# Side-chain swaps in an antibody Fv against a CoA-binding protein

Our target is a CoA-binding protein from the Terrabacteria group: MLITQNDTALRNLLTSAHVIAVVGHSDRPYRTSYQIAAYLRRVGYKVYPVNPEISSVDGEICYPSLADVPEPIDIVNVFRRSEFLADVVEQAAKVKAKAVWAQLGVESKAAVTAAEVAHLPLIMDACIKVVHRNLIG

Our starting Fv, numbered sequentially along each chain: VH: QVQLKQSGPGLVQPSQSLSITCTVSGFSLTSSSVHWVRQSPGKGLEWLGVIWGNGYTRYNTPFTSRLSINKDNSKSQVFFKMNSLQSNDTAIYYCAREGPGGGTALDYWGQGTLVTVSA VL: DILLTQSPVILSVSPGERVSFSCRASQSVNIALHWYQQRTNGSPRLLIKYASTLADGIPSRFSGSGSGTDFTLSINSVESEDIADYYCQQVHGGVYTFGAGTKLELK

Predicted complex (target, then binder):
Amino acid sequence: MLITQNDTALRNLLTSAHVIAVVGHSDRPYRTSYQIAAYLRRVGYKVYPVNPEISSVDGEICYPSLADVPEPIDIVNVFRRSEFLADVVEQAAKVKAKAVWAQLGVESKAAVTAAEVAHLPLIMDACIKVVHRNLIG
Amino acid sequence: QVQLKQSGPGLVQPSQSLSITCTVSGFSLTSSSVHWVRQSPGKGLEWLGVIWGNGYTRYNTPFTSRLSINKDNSKSQVFFKMNSLQSNDTAIYYCAREGPGGGTALDYWGQGTLVTVSA
Amino acid sequence: DILLTQSPVILSVSPGERVSFSCRASQSVNIALHWYQQRTNGSPRLLIKYASTLADGIPSRFSGSGSGTDFTLSINSVESEDIADYYCQQVHGGVYTFGAGTKLELK
């Protein structure tokens, strides 16, 4: 279920969330996924990097999949190309995440369908840092 | 350097409350989590709960009705409070920091606070 | 809940011997398994994180291995300062659990 334009739902999600998994997290500090993850850590979220292509970020483990994250995930924040988003939504549903948040330029009709089937809130084509600054502060 | 320093030992009467202050240095409470763990002969090391950088708390299920963890970020202090203590709550109580990033290890521990609940 | 079973309960060794500590998880924790040392009257001290990575300041005689359900901590040449209790720890479903420990003592 798309909630991208619902500021009340977004504010409630961001204030109740504590654990974020960043799918497509880079180990390079100049990449957007790294910078957004660093922001989320600075504002107090526990951020799990998820990327099967890297083993560590700043000397801490990077998890190969959402299933490997050792605690319940509130938000799955996606930095993958749009064609992978529906699969990420399906994997997020399997681990019972509370929402999927796809970053700028990441969107898919197949992901909307997957989210509806799973009854999983979905945000697409929106920067979680920008929304957090605007709504939380 | 990272340090966690706990308030001193305590003798507690049955059904009373326990309060421990953990004062931290070398890291920020706004971006790091602090955990509480106790150790007793009967149950070994037992995780009690955590406070996250954003103030969210999670408590181990047996303690949810009587445990409260709070903090003051500006004073670098974490406050542990547990109500309704009984003799089986006699233990050494620790605060510990969780490593940054995606870490789940407790990389720095306080010196511990021995709490004795009188019979 | 994941149960961590440590064996044996007590290890008795002579200085210079190699020793290994076992930790078994009741279900897979991948590599998210950590090891701690606790000397008498001391706080737990992180030794190994993520099954095999030495924590800062830990001597190279310590090593860890394993994944999934079976994990091993090893000391390749025991020193008298290694006399302590050793614990494994994991996180699953947001709940942190510890094994019951293995005591290392000198013969």

Every structure and every effect on binding I describe is a computer prediction, with no laboratory measurement behind it.

## VH Pro100Val/Thr104Tyr

We begin in CDR-H3, where VH Pro100 brushes the target's Glu60 and VH Thr104 grazes its Lys46, Tyr48, Tyr63 and Pro70. With Pro100Val/Thr104Tyr, the binder is predicted to hold the target far less firmly.

No reliable complex emerges. Losing proline's stiffness or adding a bulky ring may disturb the loop, but we cannot say which.

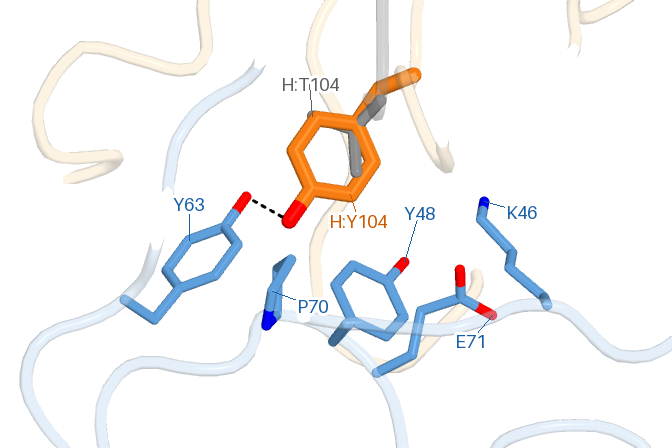
VH Thr104Tyr near Lys46, Tyr48, Tyr63 and Pro70, with the old side chain gray, the new one orange and target residues blue. Here and below, any dashes link polar atoms that lie close in one sampled model; the text follows the consensus of the predictions, so the two can differ.

## VH Thr30Asp/Asn54Thr

VH Thr30 skims the target's Arg41, Arg42 and Gly44, while VH Asn54, in CDR-H2, rests against Gly44 and bonds to it backbone to backbone. Introduced into this binder, Thr30Asp/Asn54Thr improves predicted binding.

Thr54 keeps that bond, hydrogen-bonds to the target's His18 and leans on its Tyr45, although VH Trp52 leaves the target's Lys46. Asp30 remains peripheral. Threonine's hydroxyl and methyl plausibly suit this spot, but the swaps arrive together, and both enter the baseline.

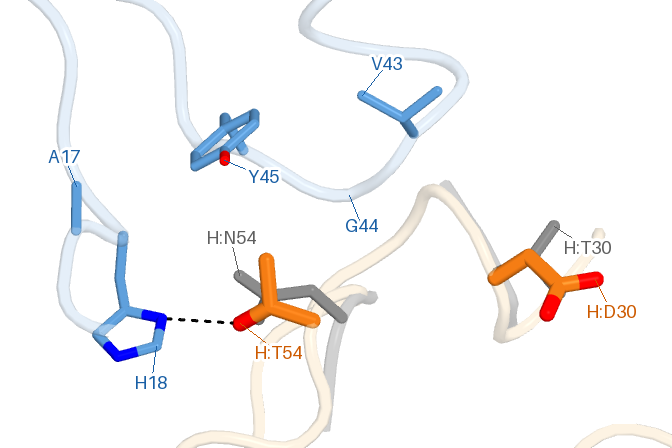
VH Asn54Thr/Thr30Asp beside the target's His18, Val43, Gly44 and Tyr45.

## VH Tyr56Ser/VL Gly94Gln

VH Tyr56 lies against the target's His18, and VL Gly94, in CDR-L3, shares a backbone hydrogen bond with its Pro70. This candidate is a far weaker predicted hit than the baseline.

Its placement is too uncertain to read contacts from. Glycine may permit a backbone shape that glutamine resists, though the VH swap could also contribute.

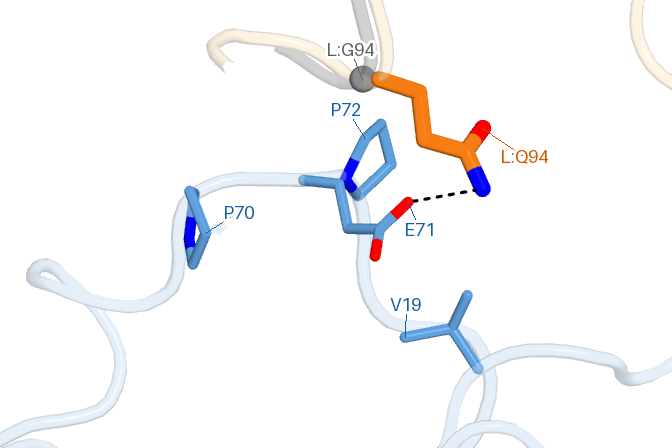
VL Gly94Gln near the target's Pro70, Glu71 and Pro72.

## VL Tyr50Leu

Over in CDR-L2, VL Tyr50 sits against the target's Ile61. The Tyr50Leu variant, modelled in complex with the target, is seemingly a weaker binder.

Leucine still meets Ile61, so the contacts leave this unexplained. Perhaps a broad ring covers that hydrophobic side chain better.

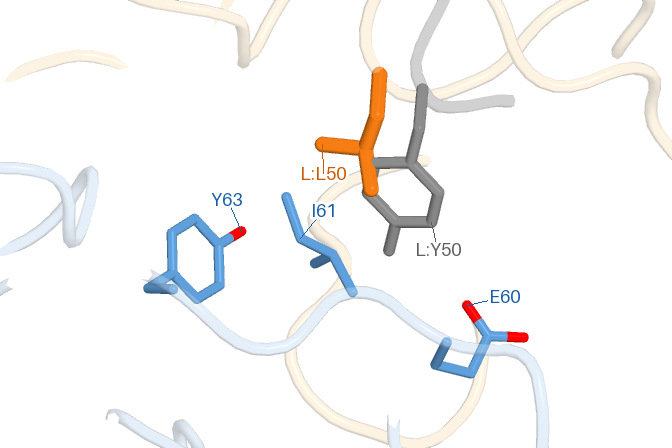
VL Tyr50Leu with the target's Glu60, Ile61 and Tyr63.

## VH Glu98Ala/Gly102Pro

VH Glu98 forms a salt bridge with the target's Lys46, and the backbone of VH Gly102 hydrogen-bonds to its Tyr63. Together, these swaps are a large setback for predicted binding.

The candidate finds no dependable position on the target. Alanine cannot pair with lysine, and proline restricts the backbone and removes its amide hydrogen, so either could be responsible.

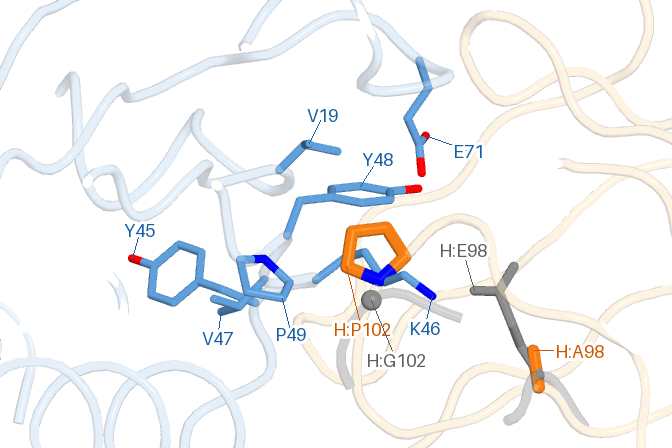
VH Glu98Ala/Gly102Pro, laid onto the baseline's pose, near the target's Lys46, Val47 and Tyr48.

## VH Ala105Gln

VH Ala105, in CDR-H3, has no consistent contact with the target. With Ala105Gln, the binder is expected to hold the target more firmly.

Glutamine hydrogen-bonds to the target's Glu60, and the backbone of VH Gly99 gains a bond to its Lys46. The likely advantage is reach: a long, neutral amide can donate to a carboxylate that alanine cannot approach. Gln105 joins the baseline.

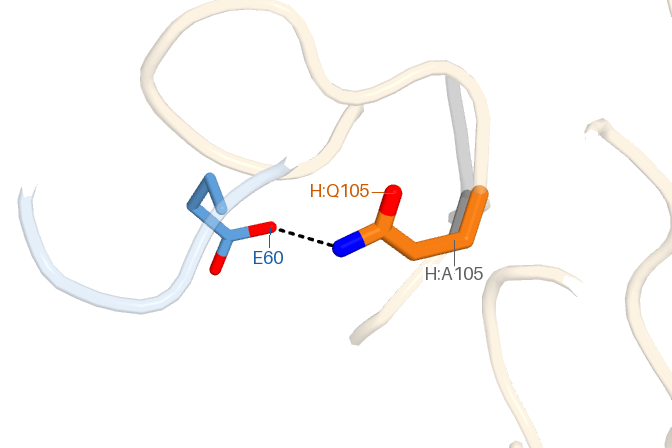
VH Ala105Gln and the target's Glu60.

## VH Thr54Tyr

Back in CDR-H2, VH Thr54 nestles against the target's Gly44 and Tyr45, with a backbone bond to Gly44. In the model, introducing Thr54Tyr impairs binding.

Tyrosine only grazes the target's Val43, Gly44, Tyr45 and His132. The Gly44 bond disappears, as does the link from VH Gly99 to the target's Lys46. The ring is probably too large to let the backbones meet.

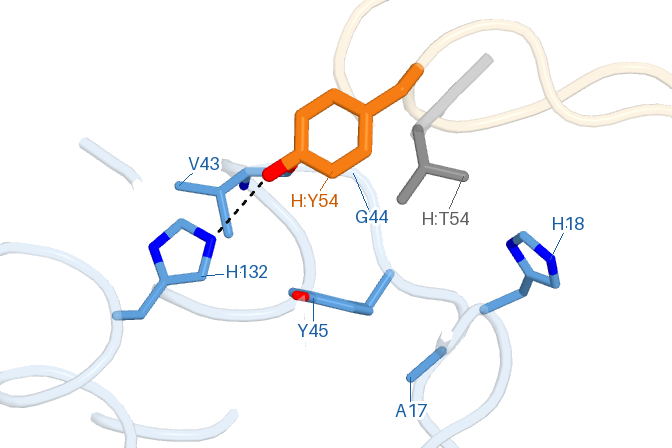
VH Thr54Tyr among the target's Val43, Gly44, Tyr45 and His132.

## VH Gly99Ile/Gly103Leu

VH Gly99 and Gly103 both hydrogen-bond to the target's Lys46 through their backbones. The binder with Gly99Ile/Gly103Leu is computed to be a much weaker hit than the baseline.

Ile99 just reaches the target's Glu60, and Leu103 settles against its Tyr48. Both Lys46 bonds vanish, along with that from VH Gly101, and VH Thr54 loses its bond to the target's Gly44. Added bulk apparently stops the loop from fitting around the lysine.

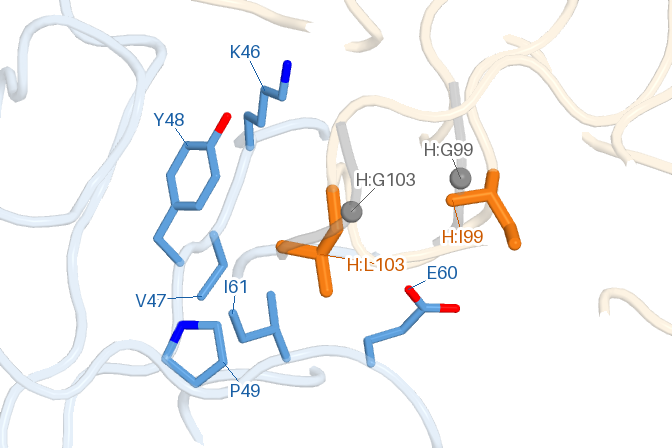
VH Gly99Ile/Gly103Leu near the target's Lys46, Tyr48 and Glu60.

## VL His92Phe

VL His92 makes only glancing contact with the target's Pro70. Modelled with the target, the His92Phe variant appears to be a far weaker binder.

Phenylalanine touches Pro70 just as lightly, so nothing local explains this. Elsewhere, hydrogen bonds form to the target's Tyr48, Tyr63 and Glu71, while VH Gly99 and Gly101 release its Lys46 and VH Pro100 leaves its Glu60. Histidine may help position the neighbouring loops.

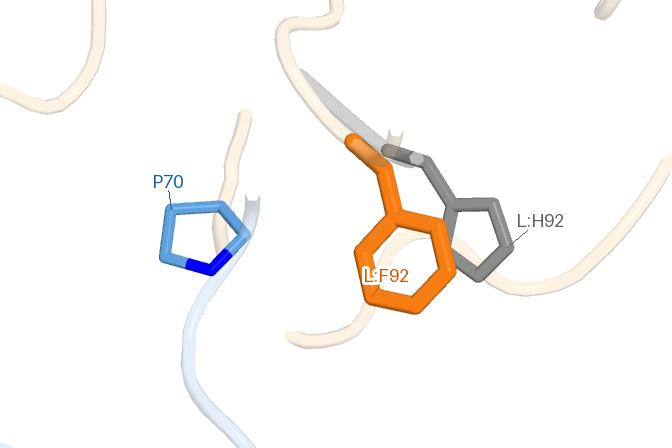
VL His92Phe beside the target's Pro70.

## VH Pro100Leu/Gly102Glu

Here VH Pro100 rests on the target's Glu60, and VH Gly102 has its backbone bond to the target's Tyr63. The pair of swaps is a major setback for computed binding.

Leu100 keeps only a light touch on Glu60. Glu102 wedges among the target's Pro49, Glu60 and Ile61, making hydrogen bonds but bringing two negative charges close. Backbone bonds to the target's Gly44 and Lys46 are lost. Repulsion and an altered loop shape are both plausible causes.

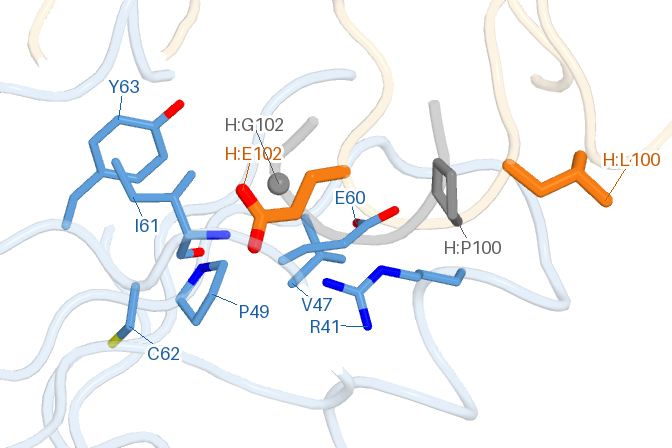
VH Pro100Leu/Gly102Glu near the target's Pro49, Glu60, Ile61 and Tyr63.

## VH Gly101Tyr/VL Gly94Leu

Both glycines use backbone hydrogen bonds, VH Gly101 to the target's Lys46 and VL Gly94 to its Pro70. With these swaps, the modelled binder holds the target much less firmly.

Tyr101 spreads across the target's Arg41, Val57, Asp58 and Glu60, bonding to Asp58, while Leu94 lies against its Glu71. Both original bonds go, as does the salt bridge from VH Arg58 to Glu71. The new contacts seemingly cannot replace those displaced.

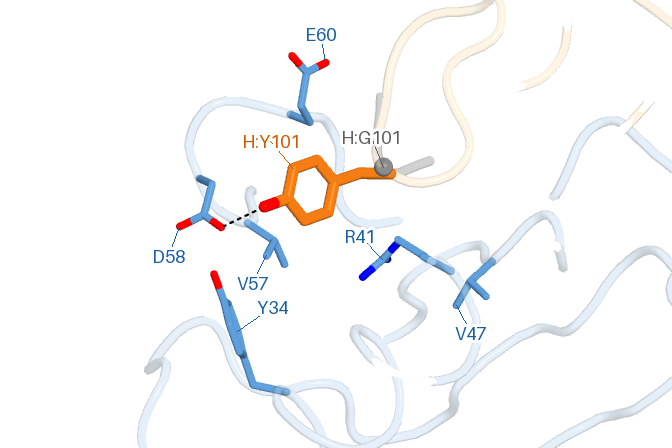
VH Gly101Tyr among the target's Arg41, Val57, Asp58 and Glu60.

## VH Gly53Ser/Gly102Asp

VH Gly53 skims the target's Gly44, and VH Gly102 still bonds to its Tyr63. Introduced together, Gly53Ser/Gly102Asp severely impairs predicted binding.

The Fv docks differently. Ser53 has no lasting contact, while Asp102 hydrogen-bonds to the target's Ser26 and forms salt bridges with its Arg28 and Arg31. Attractive as those look, the move may mean the original site no longer fits.

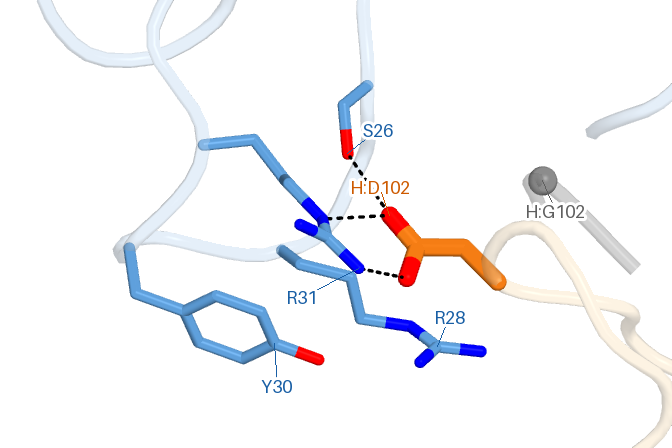
VH Gly102Asp, with the old binder laid onto the new pose, near the target's Ser26, Arg28 and Arg31.

## VH Asp30Thr/Tyr56Gly

VH Asp30 lightly touches the target from Arg41 to Gly44, and VH Tyr56 leans on its His18. This candidate is a stronger predicted hit than the baseline.

The restored Thr30 bonds backbone to backbone with the target's Gly44. Gly56 hardly reaches His18, but VH Thr54 now presses against it. Removing the ring may let CDR-H2 settle closer, though neither swap is tested alone. VH Gly99 and Gly101 lose their bonds to the target's Lys46, so those seem dispensable. Both swaps enter the baseline.

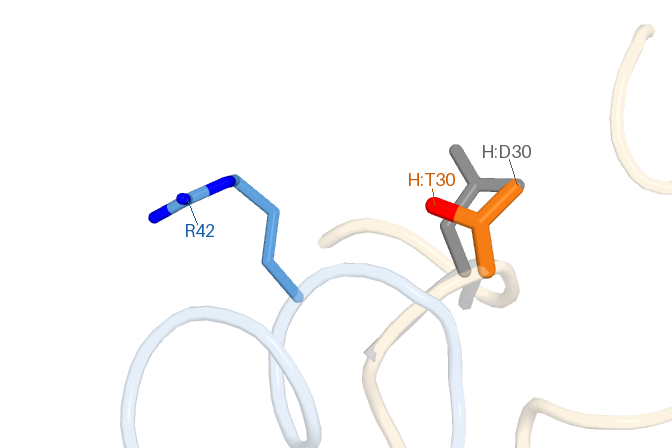
VH Asp30Thr beside the target's Arg42.

## VH Gly56Ser/VL Gly94Leu

VH Gly56 now just brushes the target's His18, and VL Gly94 keeps its backbone bond to the target's Pro70. In the modelled complex, this variant looks like a much weaker binder.

Ser56 hydrogen-bonds to His18, but Leu94 trades the Pro70 bond for contact with the target's Pro72. VH Trp52, Gly53 and Thr54 lose contacts with the target's Val19, Gly44 and His18, respectively. Either glycine may be needed for a close approach.

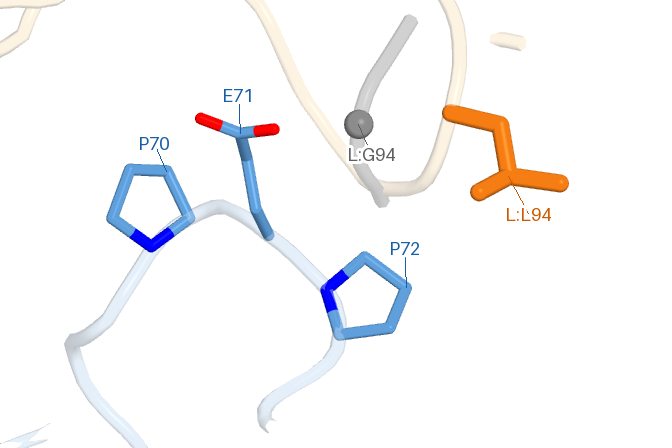
VL Gly94Leu near the target's Pro70, Glu71 and Pro72.

## VH Gly56His/Gly102Glu

VH Gly56 again starts at the fringe of the target's His18, while VH Gly102 now pairs with the backbone of its Val47. These swaps are a large setback for expected binding.

His56 bonds to the target's backbone at Thr15 and Ser16, but CDR-H2 loses contacts with its His18, Val19 and Gly44. Glu102 again crowds the target's Glu60, and VH Glu98 nears its Glu71. Charge repulsion and crowding probably outweigh the gains.

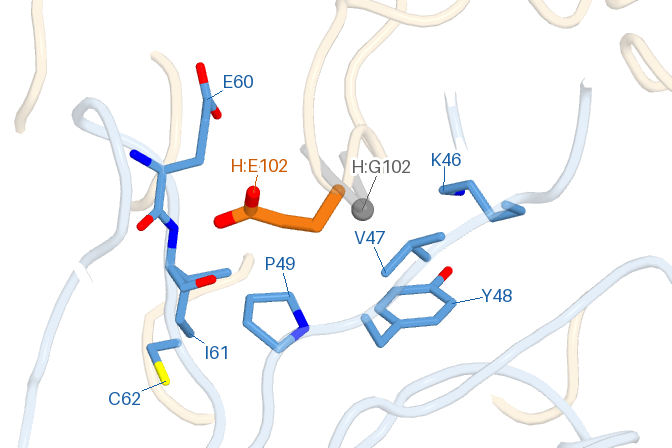
VH Gly102Glu near the target's Val47, Pro49, Glu60 and Ile61.

## VH Thr54Asp/VL Gly94Gln

VH Thr54 hydrogen-bonds to the target's His18 and Gly44 and touches its Tyr45, while VL Gly94 holds its Pro70. With Thr54Asp/Gly94Gln, the binder is predicted to grip far less firmly.

No trustworthy arrangement appears. Aspartate may be costly to bury here, and every candidate replacing VL Gly94 fares badly, though always with a second swap.

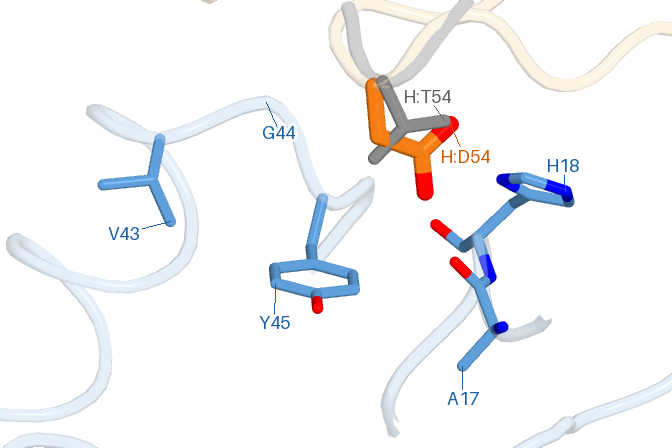
VH Thr54Asp, laid onto the baseline's pose, near the target's His18, Gly44 and Tyr45.

## VH Asn54Thr/Tyr56Gly/Ala105Gln

Our best design carries these three swaps, with VH position 30 back at threonine: VH: QVQLKQSGPGLVQPSQSLSITCTVSGFSLTSSSVHWVRQSPGKGLEWLGVIWGTGGTRYNTPFTSRLSINKDNSKSQVFFKMNSLQSNDTAIYYCAREGPGGGTQLDYWGQGTLVTVSA VL: DILLTQSPVILSVSPGERVSFSCRASQSVNIALHWYQQRTNGSPRLLIKYASTLADGIPSRFSGSGSGTDFTLSINSVESEDIADYYCQQVHGGVYTFGAGTKLELK

It is predicted to bind far better than the start, with a confidently modelled interface.

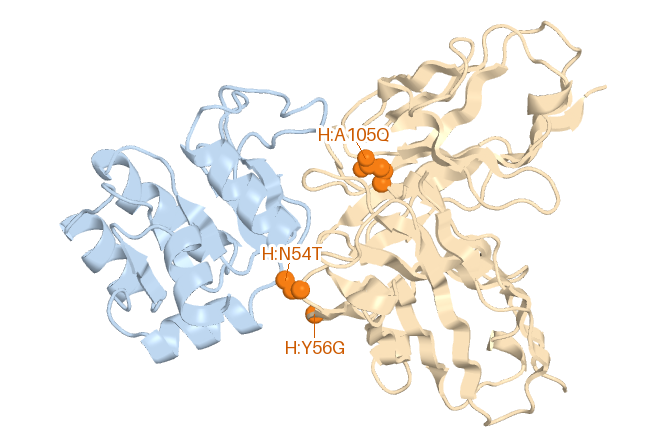
The whole final complex, with the target pale blue, the binder pale orange and side chains that differ from the start as orange spheres.

So what does this target want? The predictions favor close backbone contact: VH Thr30, Gly53 and Thr54 with the target's Gly44, VH Gly102 and Gly103 with its Val47 and Lys46, and VL Gly93 and Gly94 with its Pro70. They favor compact threonine at VH 54 and glycine at VH 56, beside Trp52, which covers the target's His18, Val19 and Lys46.

Charges are matched, with VH Glu98 facing the target's Lys46, VH Arg58 its Glu71 and VL Lys49 its Glu60. VL Ile31 and Tyr50 cover the target's Ile61, with tyrosine preferred over leucine at 50, and VL Val91 meets its Pro70. Glutamine is favored over alanine at VH 105, although its bond to Glu60 is not evident in the final model.

The predictions argue against tyrosine at VH 54 and phenylalanine at VL 92. Less certainly, because those swaps come in pairs, they discourage acids at VH 102 and replacing VH Pro100, the CDR-H3 glycines or VL Gly94. Here, new side-chain contacts seldom appear to repay the loss of a close backbone fit.